# Side chain by side chain: a minibinder for a BON domain-containing protein

The target was a BON domain-containing protein from an unclassified Rhizobium.

Target sequence, possibly a single domain of the protein: MLFSLFTSAPVAADPTATNAAVKCLLAYTHGLEDCQIDVETVDGVIMLTGTASSEDAARIATSIASDFASKPVISGLQLAVASKLT

Starting binder sequence: SPGARAAKRAAYMSVANFLLALIEDIERLAREAKRLSPDPREEIRSLRMEAKKLKSVMEEFIAQNRAFIDADPELKSYIESVVASMQRFIEENN

Modelled complex:
């Protein structure tokens, strides 16, 4: 696995490093170009905040973060195009 | 604990190593697009935007952790070299 050096316990034990790594991974991820995603850790749980370009983008971002960090991730993302369209 | 600083340094090195792998992947994808695509302009623009986002995240990480990073010249030099690689890609693919 290309991330063997990265999956060490020191990253998992440091919330600042974990948040930075998740934020970088999301910035790299194809399909999230129009999202504005911030990452924070609240009581041991990673929370994504900001805006996503679609519901699919929000689900992708949450899934990637959870898989990468091997931790629970809560989505607080709001849809950038969630303006009312009736 | 006496090892808490060492663990934090290892975590910051892991972030830098991860970012280096990402920018190297971006560089590889850009070379492949230029070689294989009849018109790579849109893909290169997308990769350049990804590099800009990565650079911005890394610069924010540095700013938020300046005291710790500045206290470790080898860590600082390495982190700065990764940022420089991102900037070089952005400039070379303008």
């Amino acid at each position: 696995m290309l991330f063997s050096l990265f999956t060490s316990a020191p990253v998992a034990a440091d919330p600042t490093a974990t948040n930075a790594a998740v934020k970088c991974l999301l910035a790299y991820t194809h399909g999230l170009e129009d999202c504005q995603i911030d990452v924070e850790t609240v009581d041991g749980v990673i929370m994504l905040t900001g805006t996503a370009s679609s519901e699919d983008a929000a689900r992708i971002a949450t899934s990637i973060a959870s898989d990468f960090a091997s931790k629970p991730v809560i989505s607080g993302l709001q849809l950038a195009v969630a303006s009312k369209l009736t | 604990s006496p090892g808490a600083r060492a663990a934090k340094r290892a975590a910051y090195m892991s972030v830098a190593n991860f970012l280096l792998a990402l920018i190297e992947d971006i560089e590889r994808l850009a070379r492949e697009a230029k070689r294989l695509s009849p018109d790579p302009r849109e893909e290169i623009r997308s990769l350049r935007m990804e590099a800009k986002k990565l650079k911005s995240v890394m610069e924010e990480f540095i700013a938020q952790n300046r005291a710790f990073i500045d206290a470790d010249p080898e860590l600082k030099s390495y982190i700065e070299s990764v940022v420089a690689s991102m900037q070089r890609f952005i400039e070379e693919n303008n």

Every structure and every effect on binding described here was computed rather than measured.

## Along the binder's two interface helices

The first variant carried S14Q, in the binder's first helix, where Ser14 rested against the target's Phe6. Predicted binding after S14Q was stronger, and this variant became the working design. The longer glutamine lay against the target's Pro10 and Val11 instead. Elsewhere, binder Leu22 picked up target Leu2, and binder Glu50 no longer sat close to the like-charged Glu33 of the target. The gain may have owed as much to these wider adjustments as to the glutamine's own contacts.

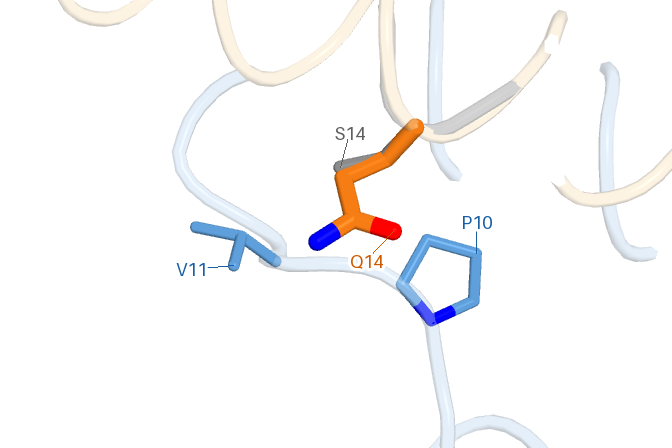
S14Q, with the old side chain in gray, the new one in orange, and target residues Pro10 and Val11 in blue. In every panel, a dashed line is a polar contact in that particular model; the text follows the consensus of the predictions, so the two can differ.

Farther along the first helix, D25F replaced an aspartate that hydrogen-bonded to the target's Tyr28. The prediction for D25F: a far worse binder. No reliable bound arrangement emerged, so there were no new contacts to inspect. Phenylalanine can stack with tyrosine, but it cannot take over a carboxylate's hydrogen bond, and that loss was a likely cause.

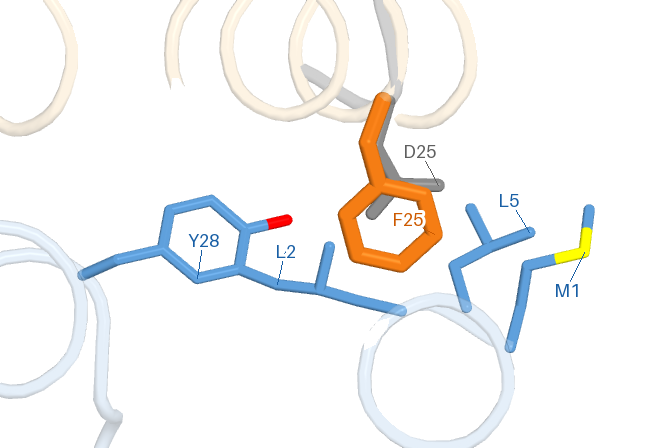
D25F, shown with the target's Met1, Leu2, Leu5 and Tyr28.

In the second helix, N65H altered an asparagine that only grazed the target's Thr16. With N65H, the computed affinity fell sharply, and the binder could not be placed on the target with any certainty. The larger histidine ring may have been hard to accommodate, but so faint an original contact did not explain the size of the drop.

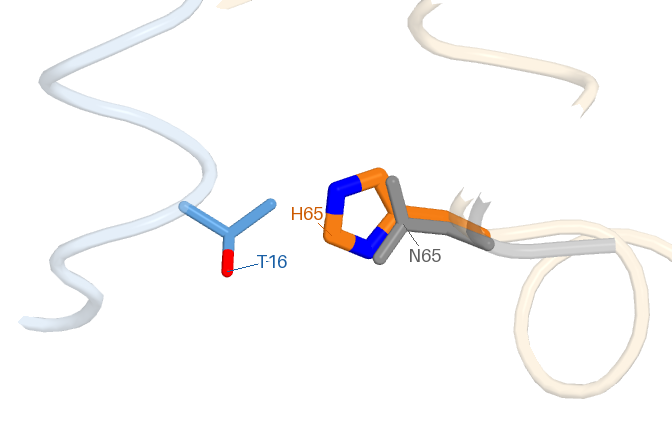
N65H beside the target's Thr16.

D25A returned to Asp25 and its hydrogen bond with target Tyr28, this time shortening the side chain to a methyl group. According to the prediction, D25A probably impaired binding severely, and it left the geometry of the complex unresolved. Since both a large and a small nonpolar replacement fared badly, the missing polar interaction was a better explanation than crowding. The working design kept Asp25.

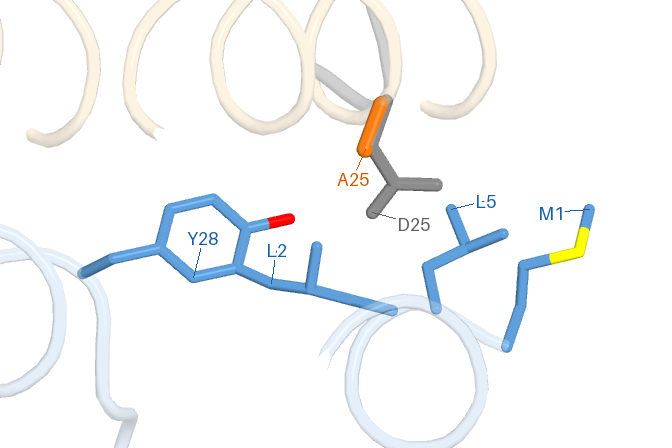
D25A, with target residues Met1, Leu2, Leu5 and Tyr28.

## The hydrophobic middle and its borders

F18I put a branched aliphatic side chain in place of Phe18, a first-helix residue nestled among the target's Phe6, Ala21, Leu25 and Phe68. Carrying F18I, the binder was expected to attach with about equal firmness. Isoleucine held on to the two target phenylalanines while giving up Ala21 and Leu25, which suggested that this greasy patch did not require an aromatic partner. With no clear gain, the substitution was not carried forward.

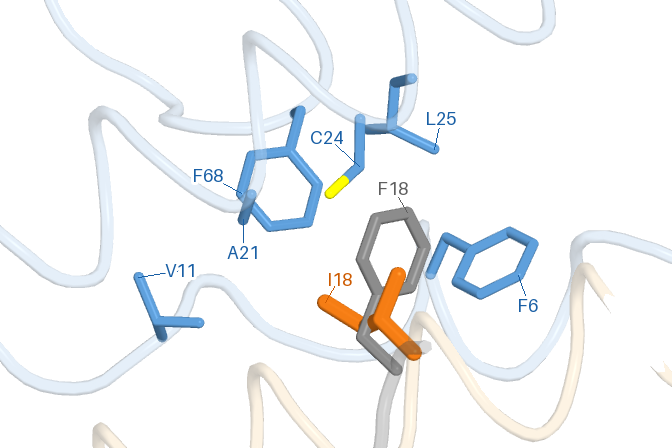
F18I among the target's Phe6, Val11, Ala21, Cys24, Leu25 and Phe68.

F18Y kept the ring that touched those same four target residues and added a hydroxyl at its tip. Modelled binding after F18Y was far weaker, with no trustworthy structure for the pair. A buried hydroxyl gives up its hydrogen bonds to water, and nonpolar neighbors offer nothing in return. That cost, perhaps along with the added length, could explain why isoleucine was tolerated and tyrosine was not.

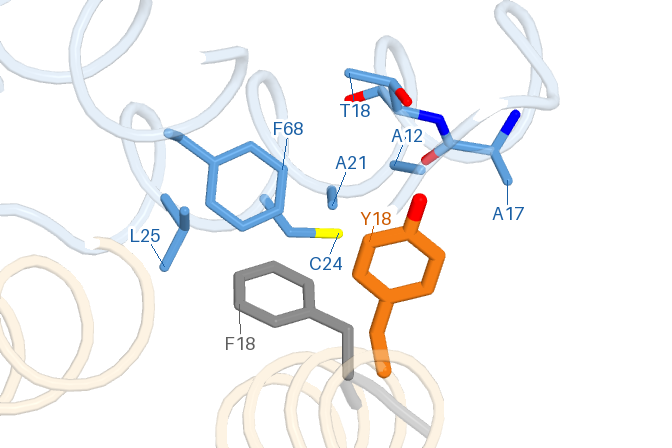
F18Y and nearby target residues, including Ala17, Ala21, Cys24, Leu25 and Phe68.

I26F enlarged the binder's Ile26, which sat next to Asp25 and leaned on the target's Tyr28. The computed result for I26F: a much poorer binder. Its position on the target was uncertain. Possibly the compact isoleucine left Tyr28 room to meet its other partners on the binder, whereas a rigid ring crowded it.

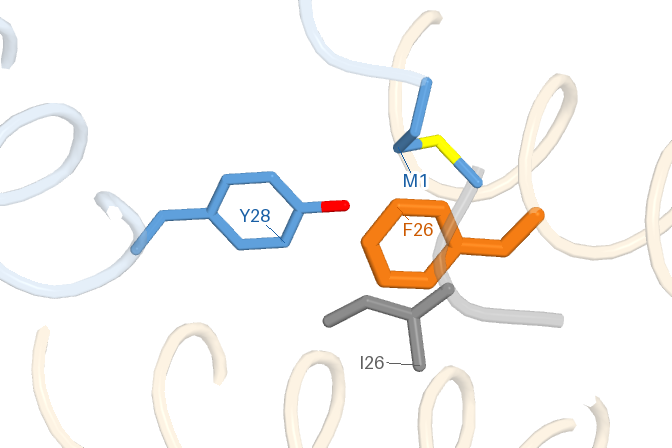
I26F with the target's Met1 and Tyr28.

One helical turn back, L22F changed a leucine that contacted the target's Leu2, Cys24 and Tyr28. With L22F, predicted affinity dropped steeply, and no dependable complex was found. Both side chains are hydrophobic, so shape was the likelier problem: a broad, flat ring may not have fitted the space that leucine filled.

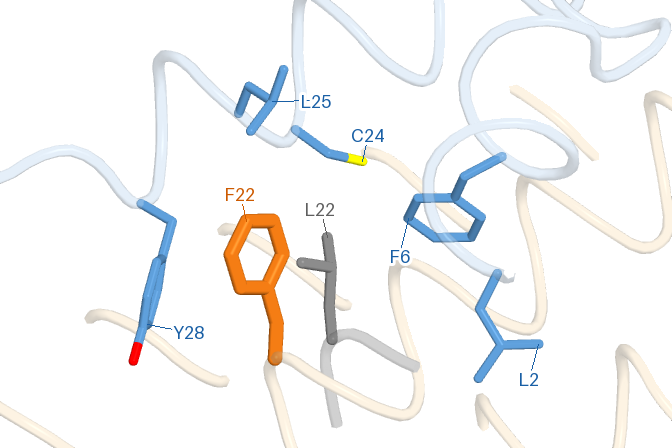
L22F amid target residues Leu2, Phe6, Cys24, Leu25 and Tyr28.

Near the beginning of the first helix, K8H replaced a lysine that just brushed the target's Asp14. K8H was predicted to impair binding greatly, and no clear binding mode emerged. Histidine is shorter than lysine and mostly uncharged at neutral pH, so an attraction to the aspartate may have been lost. The slight contact alone did not account for so large an effect.

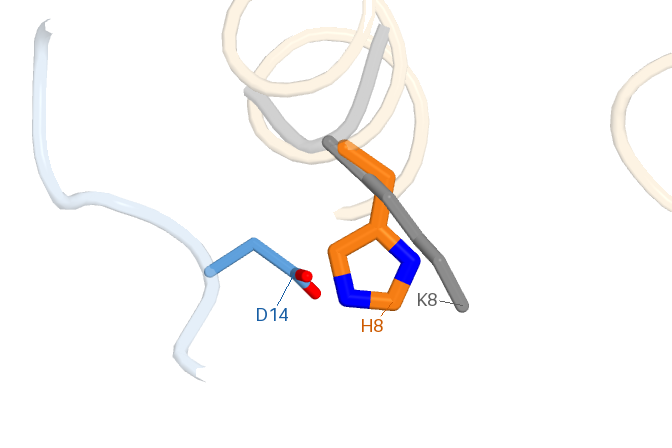
K8H next to the target's Asp14.

L22Y placed a tyrosine where binder Leu22 met the target's Leu2, Cys24 and Tyr28. Carrying L22Y, the binder was expected to hold on much less firmly, and it had no well-defined place on the target. Phenylalanine had fared similarly without a hydroxyl, so the bulky ring the two share seemed the simplest explanation.

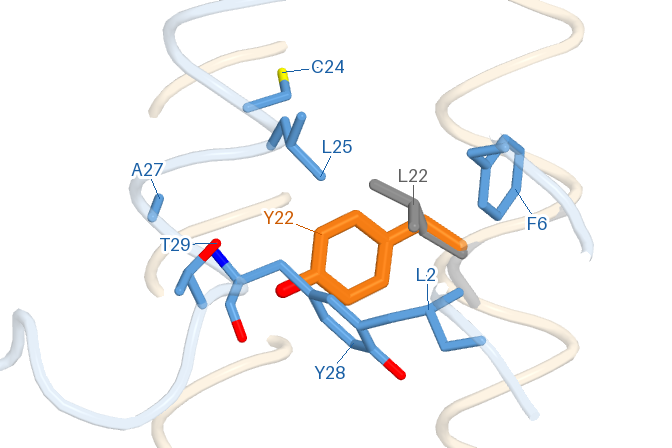
L22Y with surrounding target residues, including Leu2, Phe6, Cys24, Leu25 and Tyr28.

L19W introduced the largest side chain at Leu19, a first-helix residue that lay against the target's Cys24. Predicted binding after L19W was weaker. The tryptophan still touched Cys24, and binder Leu54 gained a contact with target Ala27, so the contacts did not explain the decline. The indole found no new partner of its own and may simply have been awkward to house.

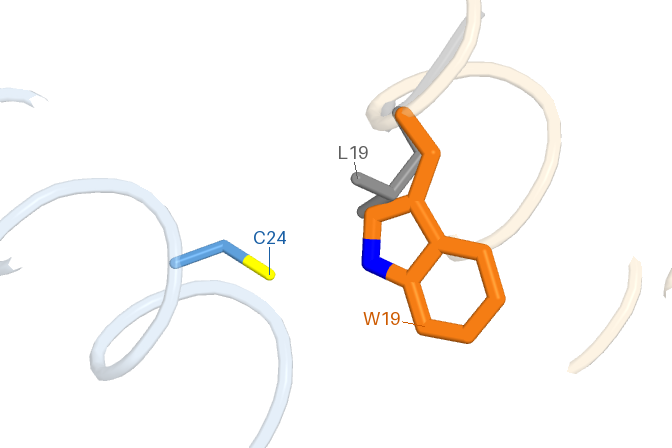
L19W beside the target's Cys24.

Y12A removed the ring of Tyr12, which reached from the first helix to the target's Ala17. The prediction for Y12A: a far worse binder, without a credible bound structure. Alanine would cover much less of the target's surface, though the tyrosine might also have helped by supporting the binder's own fold.

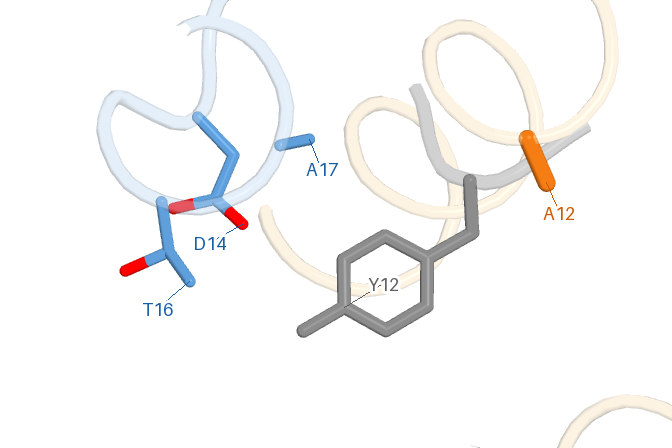
Y12A with target residues Asp14, Thr16 and Ala17.

L22I exchanged Leu22 for its isomer, at the spot bordered by the target's Leu2, Cys24 and Tyr28. With L22I, modelled affinity fell a long way, and the complex could not be predicted reliably. Isoleucine has the same volume as leucine but branches closer to the backbone and is somewhat less at home in a helix. Together with the two aromatic variants, this suggested that position 22 depended on leucine's particular shape. The working design still carried only S14Q.

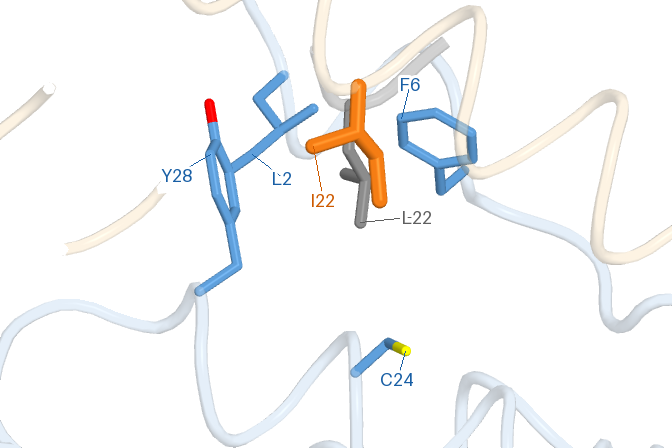
L22I among the target's Leu2, Phe6, Cys24 and Tyr28.

## Facing the target from Pro10 to Cys24

Q14G removed the side chain of binder Gln14, which lay across the target's Pro10 and Val11. By the prediction, Q14G probably improved binding a great deal, and this variant became the working design. Glycine only skimmed Val11, while binder Tyr12 lost its contact with target Ala17 and binder Leu22 lost target Leu2.

The contacts therefore did not explain the gain, and glycine usually costs a helix some stability. One possibility is that the lack of a side chain let the helix settle more comfortably against this stretch of the target. Glutamine's earlier advantage over serine could then have reflected a different, less effective way of seating the same helix.

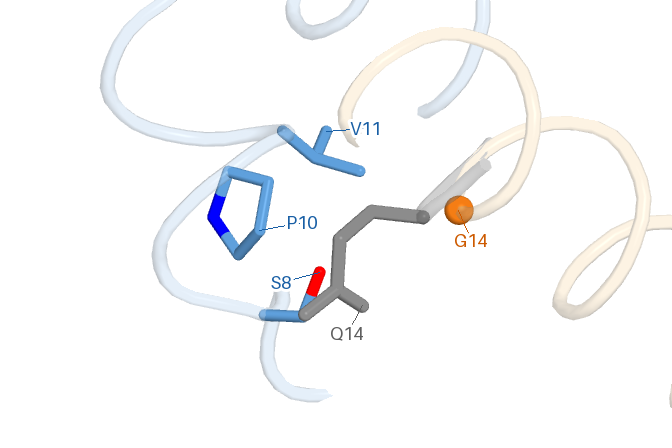
Q14G with the target's Ser8, Pro10 and Val11.

L19M came next, changing a leucine that in the Gly14 design made only glancing contact with the target's Cys24. Carrying L19M, the binder was predicted to attach far less firmly. Methionine pressed more fully against Cys24, but Phe61, on the binder's second helix, lost its contact with target Thr16. Both methionine and tryptophan reach farther than leucine, so extra length here may have disturbed how the binder sat. Leu19 stayed.

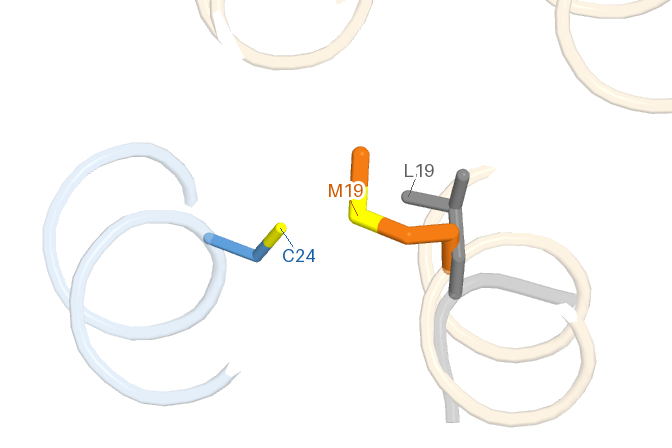
L19M next to the target's Cys24.

F18I was then tried in the Gly14 design, where Phe18 touched the target's Ala21, Cys24, Leu25 and Phe68. Computed binding after F18I was about the same. Isoleucine again contacted target Phe6 and Phe68. Earlier in the helix, binder Lys8 gained target Asp14, binder Ala11 traded Asp14 for target Val11, and binder Tyr12 regained target Ala17. A second neutral result supported the idea that either hydrophobic shape could serve here, and the working design retained Phe18.

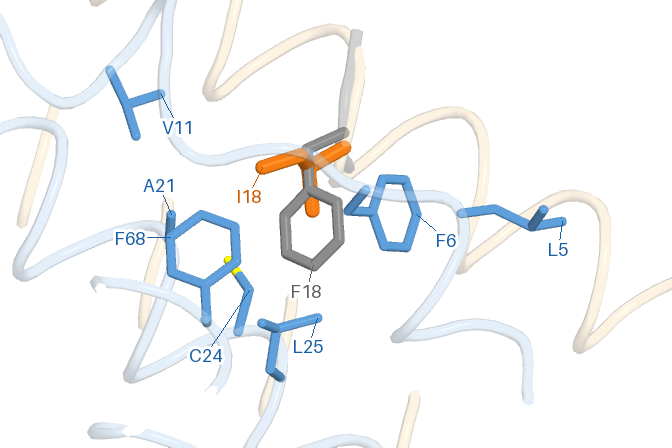
F18I with target residues Leu5, Phe6, Val11, Ala21, Cys24, Leu25 and Phe68.

## The second helix and the target's loops

L54K put a positive charge at Leu54, which rested on the target's Cys24 from the binder's second helix. The modelled result for L54K: a much worse binder. The binder adopted a different placement, with Lys54 lying against target Phe68 and hydrogen-bonding to target Ser70. Burying a charge at the original nonpolar contact was probably too costly, and the new hydrogen bond belonged to a poorer arrangement overall. Leu54 was kept.

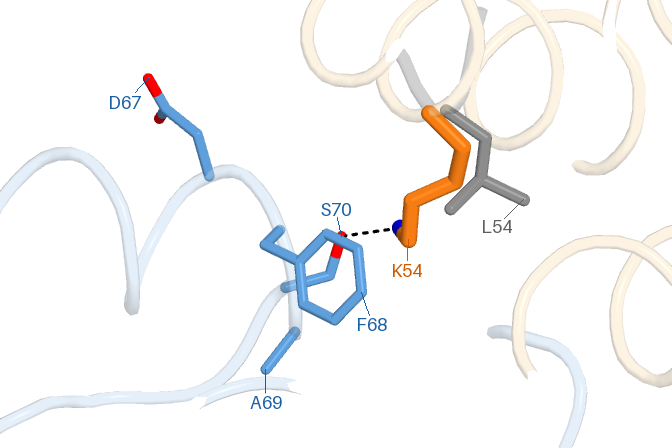
L54K with the target's Asp67, Phe68, Ala69 and Ser70.

One turn earlier in that helix, E50R reversed the charge of Glu50, which in the working design lay against the target's Tyr28. With E50R, predicted affinity rose, and the substitution joined the working design. Arginine hydrogen-bonded to the backbone of Tyr28 and lay along the target's loop residues His30 and Glu33. Glu33 also gained a hydrogen bond from binder Ser46 and a contact with binder Met49, while target Thr16 exchanged binder Phe61 for Tyr12.

Arginine can donate a hydrogen bond to a backbone carbonyl, which a charged glutamate cannot. Its positive charge probably also suited the neighborhood of Glu33, where Glu50 had brought two negative charges close together in the starting design.

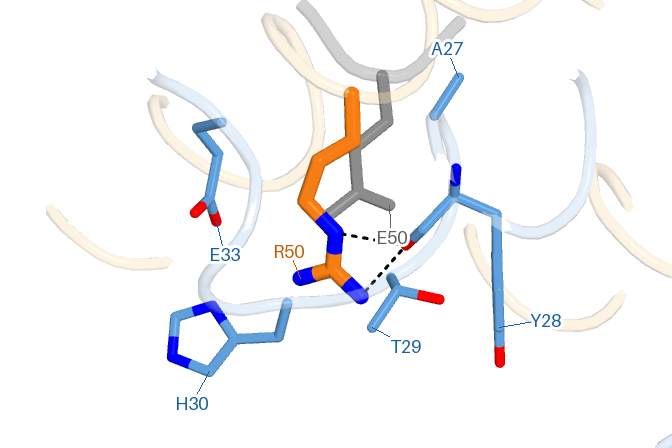
E50R with target residues Ala27, Tyr28, Thr29, His30 and Glu33.

## What this target wants from a binder

The best design overall differed from the start by S14G+E50R, with position 14 having passed through glutamine. It was predicted to bind far better than the starting design, and its interface was modelled with confidence.

Final binder sequence: SPGARAAKRAAYMGVANFLLALIEDIERLAREAKRLSPDPREEIRSLRMRAKKLKSVMEEFIAQNRAFIDADPELKSYIESVVASMQRFIEENN

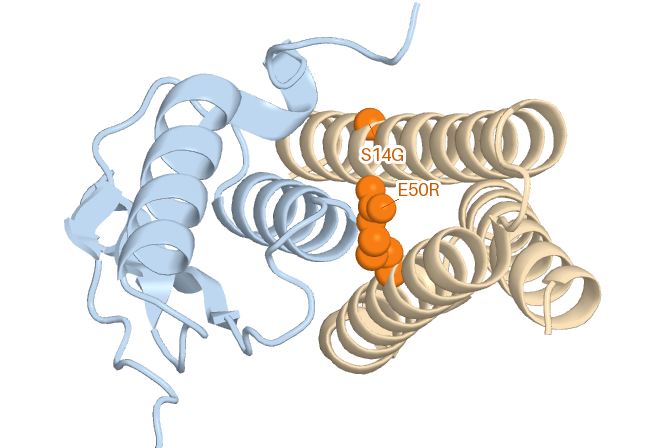
The whole final complex, with the target in pale blue, the binder in pale orange, and the side chains that differ from the start as orange spheres.

The predictions favored a hydrophobic center built from two binder helices. In the final complex, binder Phe18 met the target's Phe3, Ala21, Leu25 and Phe68, while binder Leu22, Leu54 and Val57 gathered around target Cys24. Position 18 accepted phenylalanine or isoleucine, but leucine beat every alternative tried at positions 19, 22 and 54. The target's Tyr28 was another focus, held by binder Leu22, Ile26 and Leu54 and hydrogen-bonded to Asp25.

Around that center, the predictions favored glycine at binder position 14 and arginine at position 50, facing the target loop that carries Glu33. Binder Lys53 hydrogen-bonded to that loop's backbone and binder Glu60 formed a salt bridge with target Lys23, although no variant tested either. The binder's Lys8, Tyr12 and Asn65 appeared worth keeping despite their modest contacts.

The changes to avoid, as far as the predictions went, were aromatic rings at binder positions 22 and 26, isoleucine at 22, longer side chains at 19, and nonpolar replacements for Asp25. The hydrophobic center also fared better without added polarity, whether a hydroxyl at position 18 or a charge at position 54.